The target was a GyrI-like small molecule binding domain-containing protein from Agrobacterium, possibly a single domain of it. Its binding site combined an exposed β-strand, a neighboring helix and nearby loops.

Target sequence: MVEDKEIAVLNPGEVVAAAITVRGGFITEAQGLEIAKPALNAWQRQQMMRLPEGHRFEFTDSFVDKPQGEHSVRRELTVVKIDEDKA

Starting minibinder, 94 residues: SEYEIKLEDDVYLKIYEKDGKLYVEFYDKDDGDIIKSGTIEELPSNPKNVENEIDIEVSYDGDSLTFTLKIYEYDKDDKDKDDRTLLFSFTYTR

Predicted complex (target, then binder):
């Protein structure tokens, strides 16, 4: 199913995002967030090959409008140029 | 980088990322054993400016244990998500 795909390198300033929805009868909002984080981390790690040379990801997590009984977290990755003088 | 979540009195869910892989373990505190486990080694790359949606469903009702991870690709302009394309699915049911 997953096969060799063309990996598109991202342009500076571009945003890619993933939203994770966690459902479960006993899952609280806080628990949903904690389940989503490692999945977002894995997804983000797998996006690293798309970084143009000299750039890194910054990310922002936010809650997405939730259907009844669901907990959603959205992570945006922004391609940002590495600043050598950042201190 | 790892999380342990109590689902019921004796059942814990442990999810963690390692080297870009997602590991999922259901753990019985009383037995000290892993009840079920799985590894998601690859998540699909998405096209530029397309958001991935990842649906994780966790359920447990005694002897029936279900973990579902689905990854969808959807048009960011379609907030209903009715036309999502399923890219990857992992379901573990006891």
């Amino acid at each position: 199913m997953v096969e060799d795909k063309e990996i598109a390198v991202l342009n500076p300033g571009e945003v890619v995002a993933a939203a994770i929805t966690v459902r479960g009868g006993f899952i609280t909002e806080a628990q949903g967030l904690e389940i989503a984080k490692p999945a977002l981390n894995a997804w983000q790690r797998q996006q690293m090959m798309r970084l143009p040379e000299g750039h890194r990801f910054e990310f922002t997590d936010s809650f997405v409008d939730k259907p009844q009984g669901e907990h959603s977290v959205r992570r945006e990755l922004t391609v940002v140029k590495i600043d050598e003088d950042k201190a | 980088s790892e999380y342990e979540i109590k689902l019921e009195d004796d059942v814990y869910l442990k999810i963690y990322e390692k080297d870009g892989k997602l590991y999922v373990e259901f753990y019985d505190k009383d037995d000290g054993d892993i009840i079920k486990s799985g590894t998601i080694e690859e998540l699909p790359s998405n096209p530029k400016n397309v958001e991935n949606e990842i649906d994780i469903e966790v359920s447990y009702d005694g002897d029936s244990l279900t973990f579902t991870l689905k990854i969808y690709e959807y048009d960011k302009d379609d907030k209903d998500k009715d036309d999502r394309t399923l890219l990857f699915s992992f379901t573990y049911t006891r």

All structures and outcomes here were computed, and experiments might show something different.

At the start, the binder's fifth strand paired with the target strand from Ala17 to Arg23, while its first three strands and nearby loops met the target helix from Gln31 to Arg50. Every swap was made in the binder, and each mutant was compared with its parent, the best design so far.

## Mutant 1: E53K

Binder Glu53, on the pairing strand, only grazed target Ala19. With lysine there, the design ranked higher and became the parent. Lys53 hardly reached Ala19 either, but binder Val50 gained a backbone hydrogen bond to target Ala17, and binder Leu43 met target Ala39. The benefit may have been indirect.

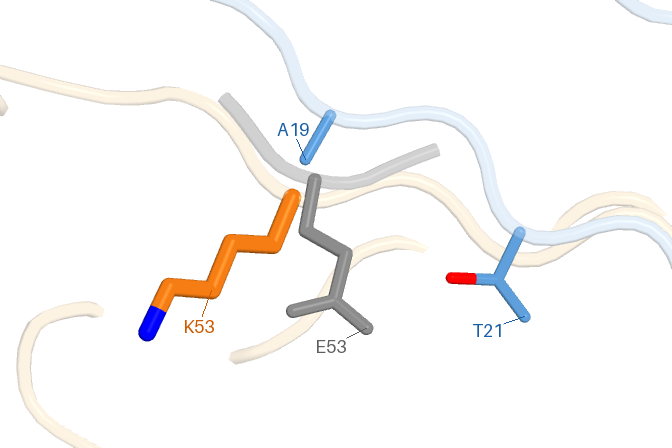
E53K near target Ala19 and Thr21, with the old side chain gray, the new one orange and target residues blue. Each close-up shows one of several predicted models, with close polar atoms joined by dashes; the text counts only contacts that most of the models share.

## Mutant 2: L43S+N52L+S59E

Binder Leu43 lay in a loop against target Ala39, Ala42 and Trp43. On the pairing strand, Asn52 made backbone bonds to target Ala17 and Ala19, and Ser59 brushed target Phe26. Predicted binding was far weaker. The binder shifted, Ser43 and Glu59 had no lasting contacts, and Leu52 kept only the Ala19 bond. Losing leucine's nonpolar cover of the helix was a plausible cause, though it was not isolated.

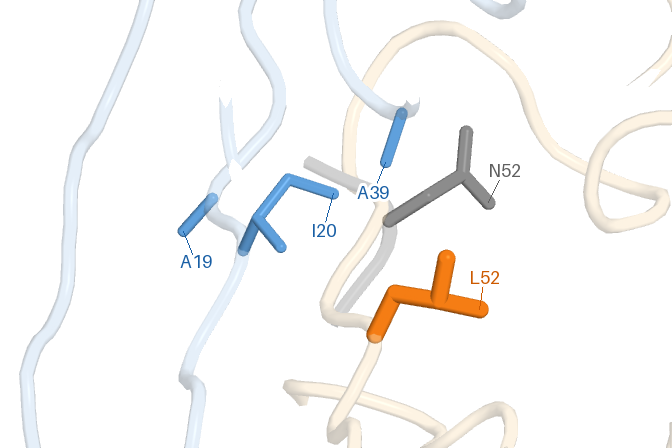
N52L with target Ala19, Ile20 and Ala39, the old binder superposed on the new pose.

## Mutant 3: I15R+E41H

Binder Ile15, on the second strand, rested on target Ile35 and Pro38, and loop residue Glu41 had a backbone hydrogen bond to target Gln46. This mutant ranked far lower. No reliable bound arrangement emerged, perhaps because arginine brought a long, charged side chain into a nonpolar patch.

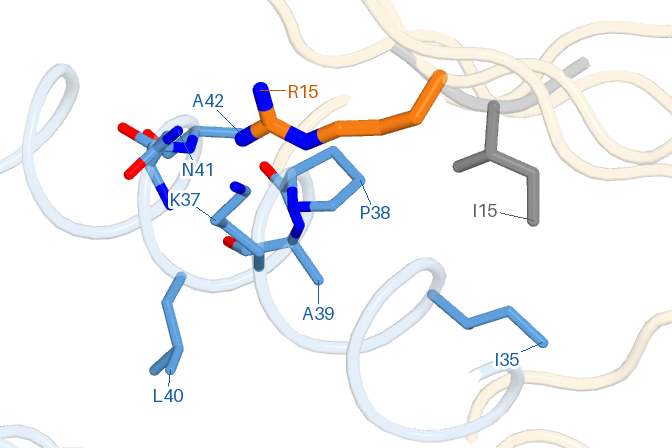
I15R placed on the parent's pose, with target Ile35 and Lys37 through Ala42.

## Mutant 4: L43E

Binder Leu43, which covered target Ala39, Ala42 and Trp43, was changed alone. The swap was computed to be highly unfavorable. The complex could not be placed with confidence. A carboxylate is costly to strip of water, and this nonpolar surface probably offered nothing in return.

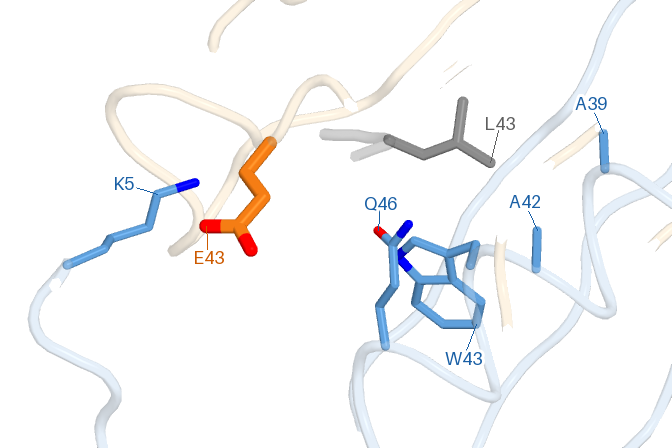
L43E placed on the parent's pose, with target Ala39, Ala42, Trp43 and Gln46.

## Mutant 5: V58K+S59E

Binder Val58 made a backbone bond to target Arg23 and touched target Phe26 and Ile27, while its neighbor Ser59 skimmed Phe26. The pair was inferior by the score. Lys58 retained only the Phe26 contact, and Glu59 held none, suggesting that this end of the strand had loosened.

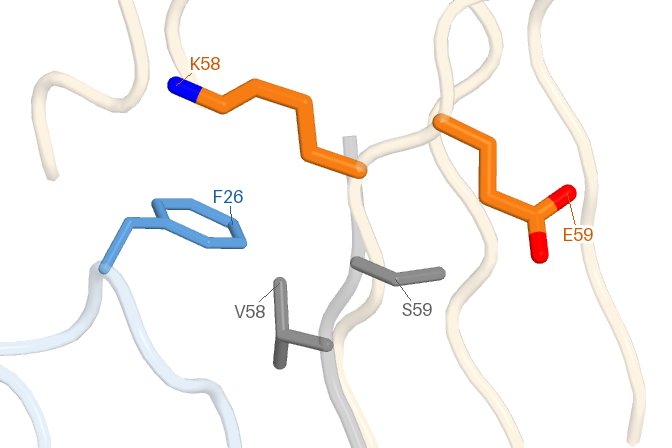
V58K+S59E beside target Phe26, the old binder superposed on the new pose.

## Mutant 6: E17Q+L22Y+Y60K

In the binder's sheet, Glu17 touched target Pro38, Asn41 and Ala42, Leu22 touched target Pro38 and Ala39, and Tyr60 met target Phe26. The swaps were predicted to diminish binding greatly. With no trustworthy complex, the cause stayed uncertain. Tyr22 may have crowded the helix, or Lys60 may have given up useful aromatic packing.

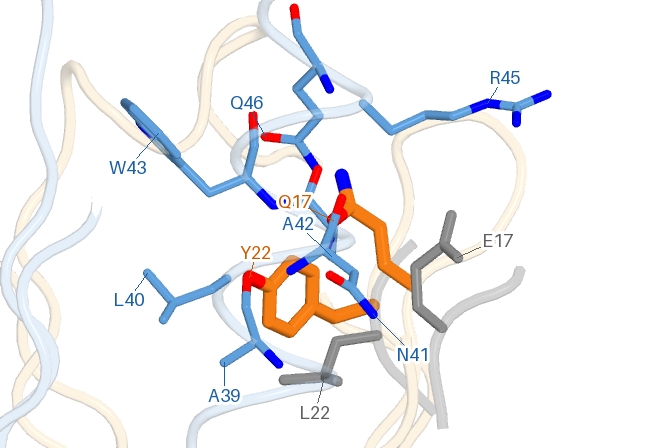
E17Q+L22Y placed on the parent's pose, with target Ala39 through Trp43, Arg45 and Gln46.

## Mutant 7: I56W+E57W

Binder Ile56 sat against target Ile20 and Ile35 while pairing with the target backbone, and binder Glu57 formed a salt bridge with target Arg23. The double tryptophan ranked far lower. Its binding geometry was uncertain. A large ring may not have fitted between strand and helix, and Trp57 could not supply the lost charge.

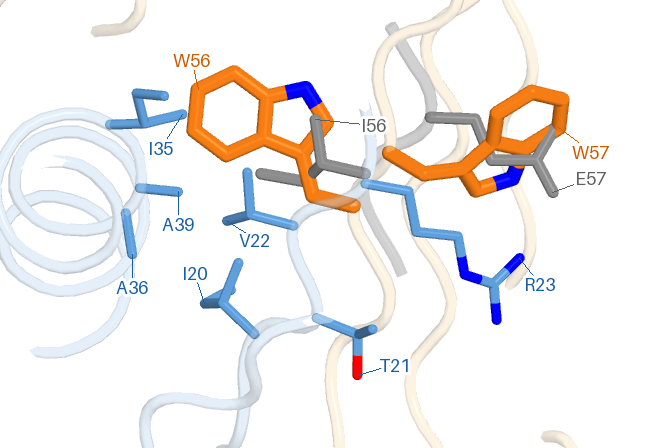
I56W+E57W with target Ile20 through Arg23, Ile35, Ala36 and Ala39.

## Mutant 8: E42L+N52Y+V58R

In the binder, Glu42 scarcely reached target Gln46, Asn52 paired with target Ala17 and Ala19, and Val58 contacted target Arg23, Phe26 and Ile27. Predicted binding was stronger, and all three swaps were carried forward.

Leu42 now covered target Ala39 and Trp43, while binder Leu43 left target Ala39 and Ala42. Tyr52 lay against target Ile20 and Trp43 and paired with Ala19 and Thr21, so the binder strand had slid by two residues. Such a shift keeps alternating side chains on the same face of a sheet. Arg58 touched target Phe26. Nonpolar packing around Trp43 probably helped, but no swap could be credited alone.

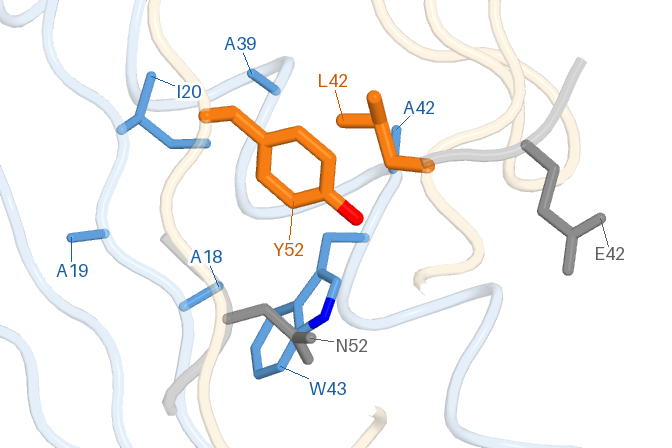
E42L+N52Y with target Ala18 through Ile20, Ala39, Ala42 and Trp43, the old binder superposed on the new pose.

## Mutant 9: I56L+R58Q

Binder Ile56 and Arg58 both touched target Phe26, and Ile56 made a backbone bond to target Arg23. The ranking was essentially unchanged, so the parent stayed. Leu56 and Gln58 preserved those contacts, which suggested some freedom in side chain choice here.

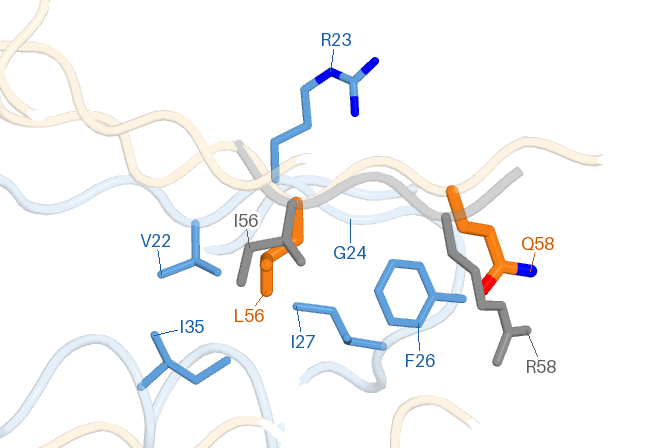
I56L+R58Q with target Val22, Arg23, Phe26, Ile27 and Ile35.

## Mutant 10: L43A+Y52K+E57F

On the binder, Leu43 now touched target Gln46, Tyr52 covered target Ile20 and Trp43, and Glu57 paired its charge with target Arg23. By the score, this mutant was far inferior. Ala43 and Phe57 made only glancing contacts, and the backbone bonds to target Ala17 disappeared. Lys52 still reached Ile20 and Trp43, but its flexible, charged chain was probably a poor substitute for a ring. The lost salt bridge may have added to the cost.

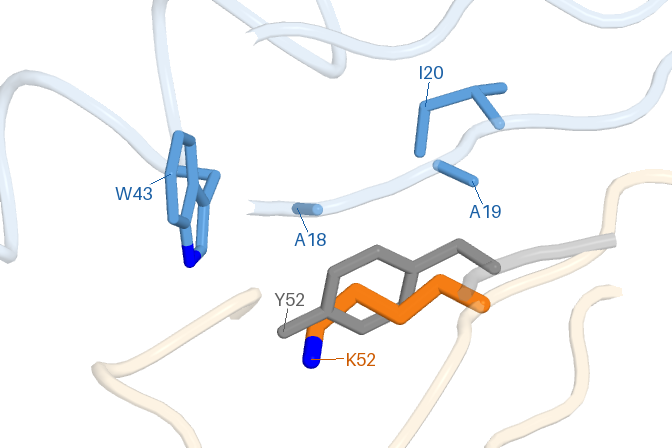
Y52K with target Ala18, Ala19, Ile20 and Trp43.

## Mutant 11: G20L+L22F+I54Y

Binder Gly20 had a backbone bond to target Gln46, binder Leu22 met target Pro38 and Ala39, and binder Ile54 lay on target Ile20. Enlarging all three was computed to be very unfavorable. Each touched more of the target, with Tyr54 adding Val22, Ile35 and Ala39, yet binder Glu17 and Leu42 lost helix contacts. The extra bulk may have pushed neighboring side chains away.

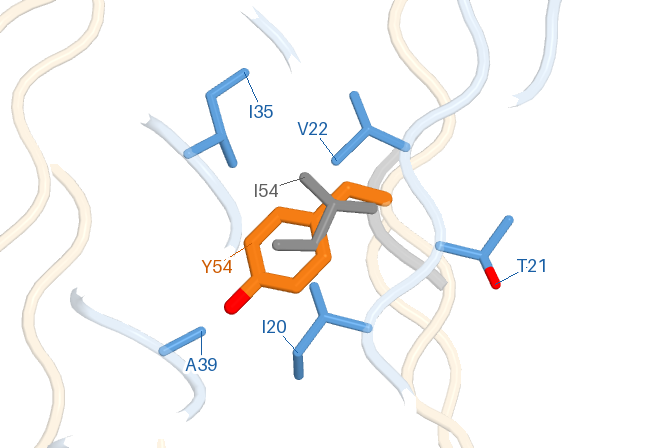
I54Y with target Ile20, Thr21, Val22, Ile35 and Ala39.

## Mutant 12: K53E+E57D+R58I

Along the binder strand, Lys53 touched target Arg23 and formed a salt bridge with target Glu70, Glu57 formed one with Arg23, and Arg58 met target Phe26. The mutant ranked far lower. Glu53 and Asp57 made neither bridge. Ile58 paired with Arg23, and binder Tyr52 with target Ala17, suggesting a slide back toward the earlier alignment. Either change could have contributed.

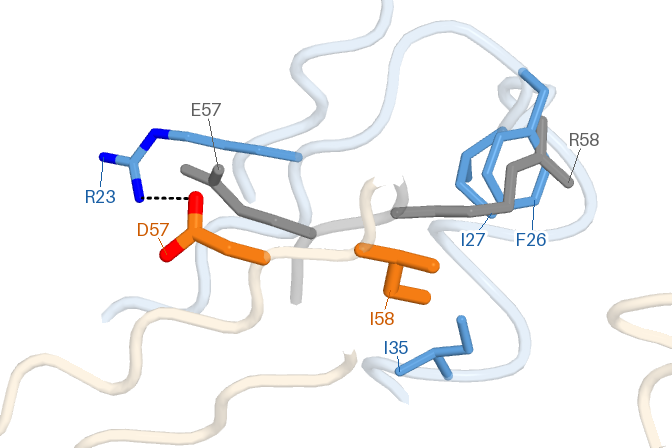
E57D+R58I with target Arg23, Phe26, Ile27 and Ile35, the old binder superposed on the new pose.

## Mutant 13: L42K

Binder Leu42 rested on target Ala39 and Trp43. Lysine was predicted to diminish binding. It abandoned both and merely grazed target Gln46, as the original glutamate had. This single swap supported a preference for a nonpolar side chain here.

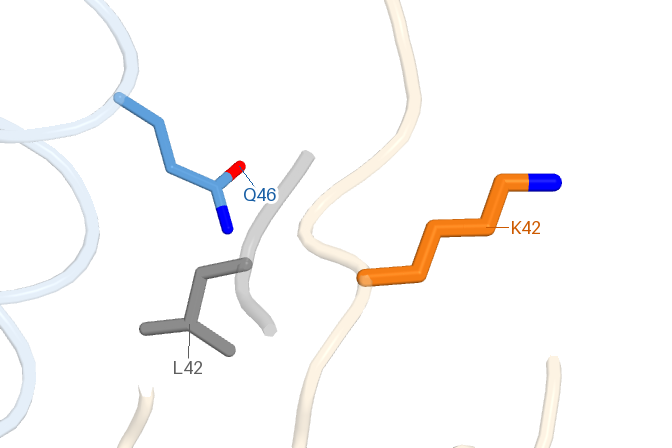
L42K near target Gln46, the old binder superposed on the new pose.

## Mutant 14: I15L+L42I

Binder Ile15 contacted target Ile35 and Pro38, and binder Leu42 contacted target Ala39 and Trp43. Exchanging these isomers made predicted binding weaker. Leu15 kept its partners, but Ile42 lost Ala39. Branching apparently mattered as well as nonpolar character, although either position could have been responsible.

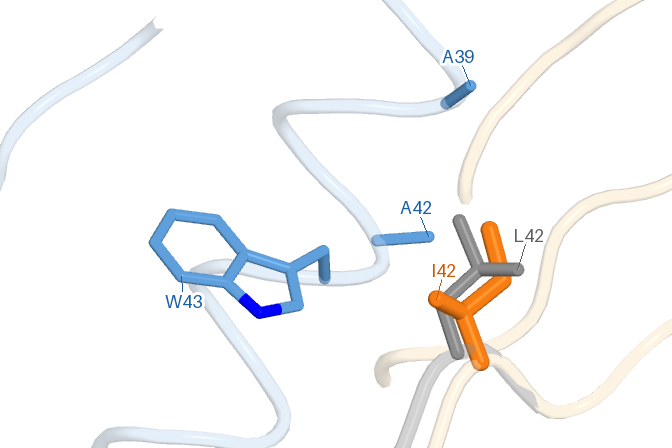
L42I with target Ala39, Ala42 and Trp43.

## Mutant 15: D10N+P47A

Both positions lay in binder loops, where Asp10 had no persistent target contact and Pro47 leaned on target Arg50. The pair was predicted to boost binding and entered the parent. Asn10 remained out of contact, while Ala47 and binder Ser45 formed backbone hydrogen bonds to Arg50. Removing proline's ring may have let the loop settle, though D10N was not tested separately. Binder Lys53 lost its bridge to target Glu70, which therefore seemed dispensable.

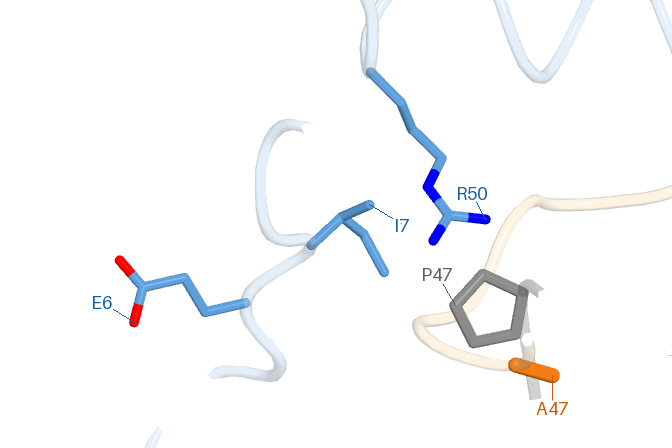
P47A with target Glu6, Ile7 and Arg50.

## Mutant 16: G38I+V50I+D83K

Binder Gly38 and Asp83 had no stable target partners, whereas binder Val50 paired with target Ala17 and Ala19 and touched Ala18 and Trp43. The mutant ranked about level with the parent and was not kept. Ile50 reproduced valine's contacts, so an extra methylene seemed tolerated.

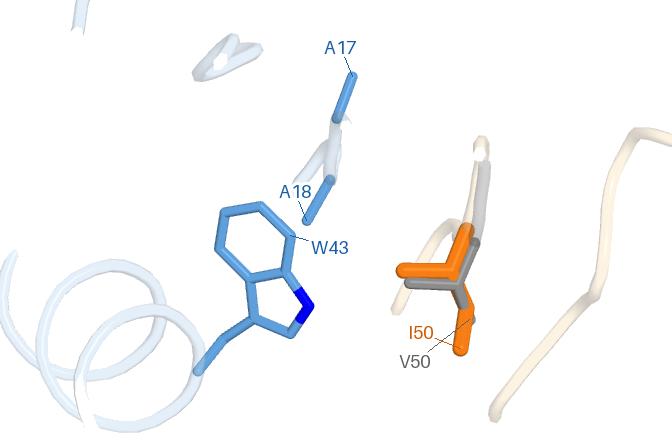
V50I with target Ala17, Ala18 and Trp43.

## Mutant 17: G38I+D83K

Binder Gly38, in the fourth strand, and loop residue Asp83, both without target partners, were swapped with Val50 retained. Predicted binding was again about the same, and the parent stayed. Neither new side chain engaged the target, which likely explained the neutral result.

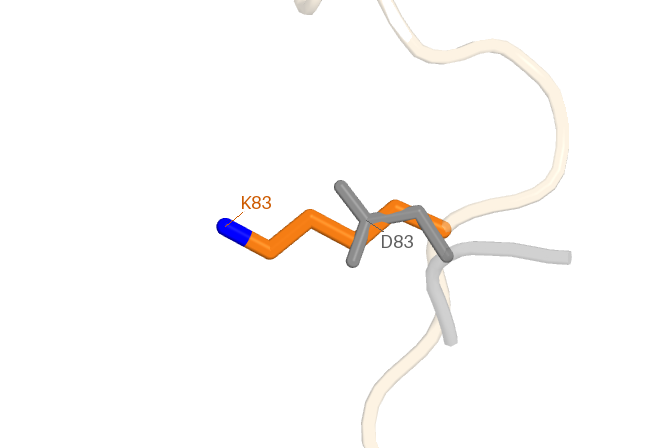
D83K, with no target residue near enough to draw.

## Mutant 18: I15E+Y52N

Binder Ile15 covered target Ile35 and Pro38, and binder Tyr52 covered target Ala18, Ile20 and Trp43. The combination was far inferior by the score. Glu15 stayed against its nonpolar partners, probably at the cost of burying a charge. Asn52 kept the backbone bonds and Ile20, but both it and binder Val50 lost Ala18 and Trp43. Strand pairing apparently needed the support of nonpolar packing.

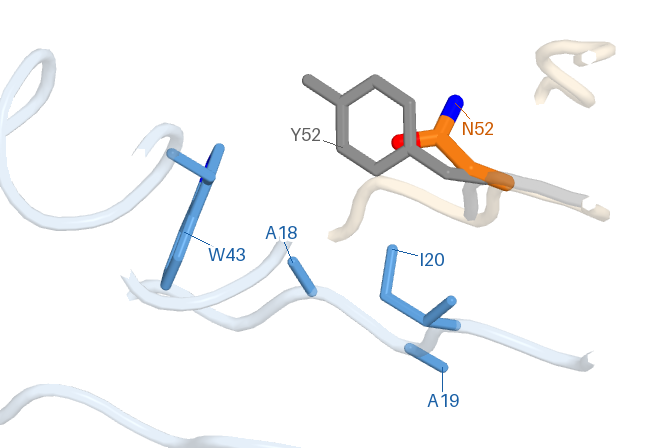
Y52N with target Ala18, Ala19, Ile20 and Trp43.

## What the predictions favored

The best design was mutant 15, which carried D10N+E42L+P47A+N52Y+E53K+V58R and ranked far higher than the start.

Final sequence: SEYEIKLEDNVYLKIYEKDGKLYVEFYDKDDGDIIKSGTIELLPSNAKNVEYKIDIERSYDGDSLTFTLKIYEYDKDDKDKDDRTLLFSFTYTR

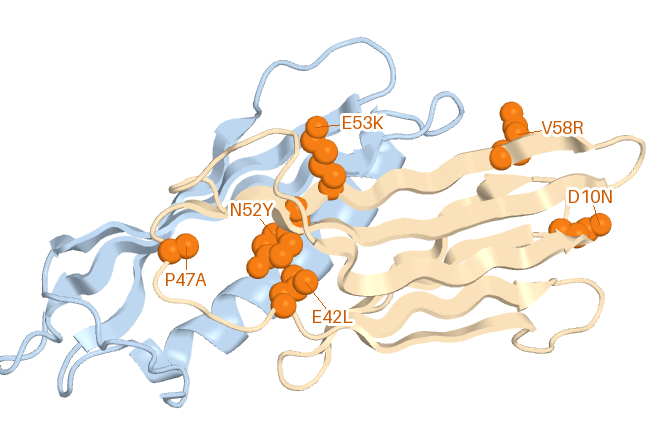
The final complex, with the target pale blue, the binder pale orange and side chains that differ from the start as orange spheres.

The predictions favored a binder strand, spanning positions 48 to 56, paired with target Ala17 through Arg23. Binder Val50, Tyr52 and Ile54 supplied nonpolar packing, with the ring at 52 against target Ile20 and Trp43. Acidic side chains at binder positions 55 and 57 complemented target Arg23.

Against the target helix, the predictions favored medium aliphatic side chains at binder Ile15, Leu22 and Leu42, along with a loop able to hydrogen bond to target Arg50. Binder positions 38 and 83 tolerated change, as did 50, 56 and 58 within limits. The predictions argued against charges on the helix's nonpolar face, several bulky additions at once, and combinations that removed the ring at 52 or the salt bridge at 57.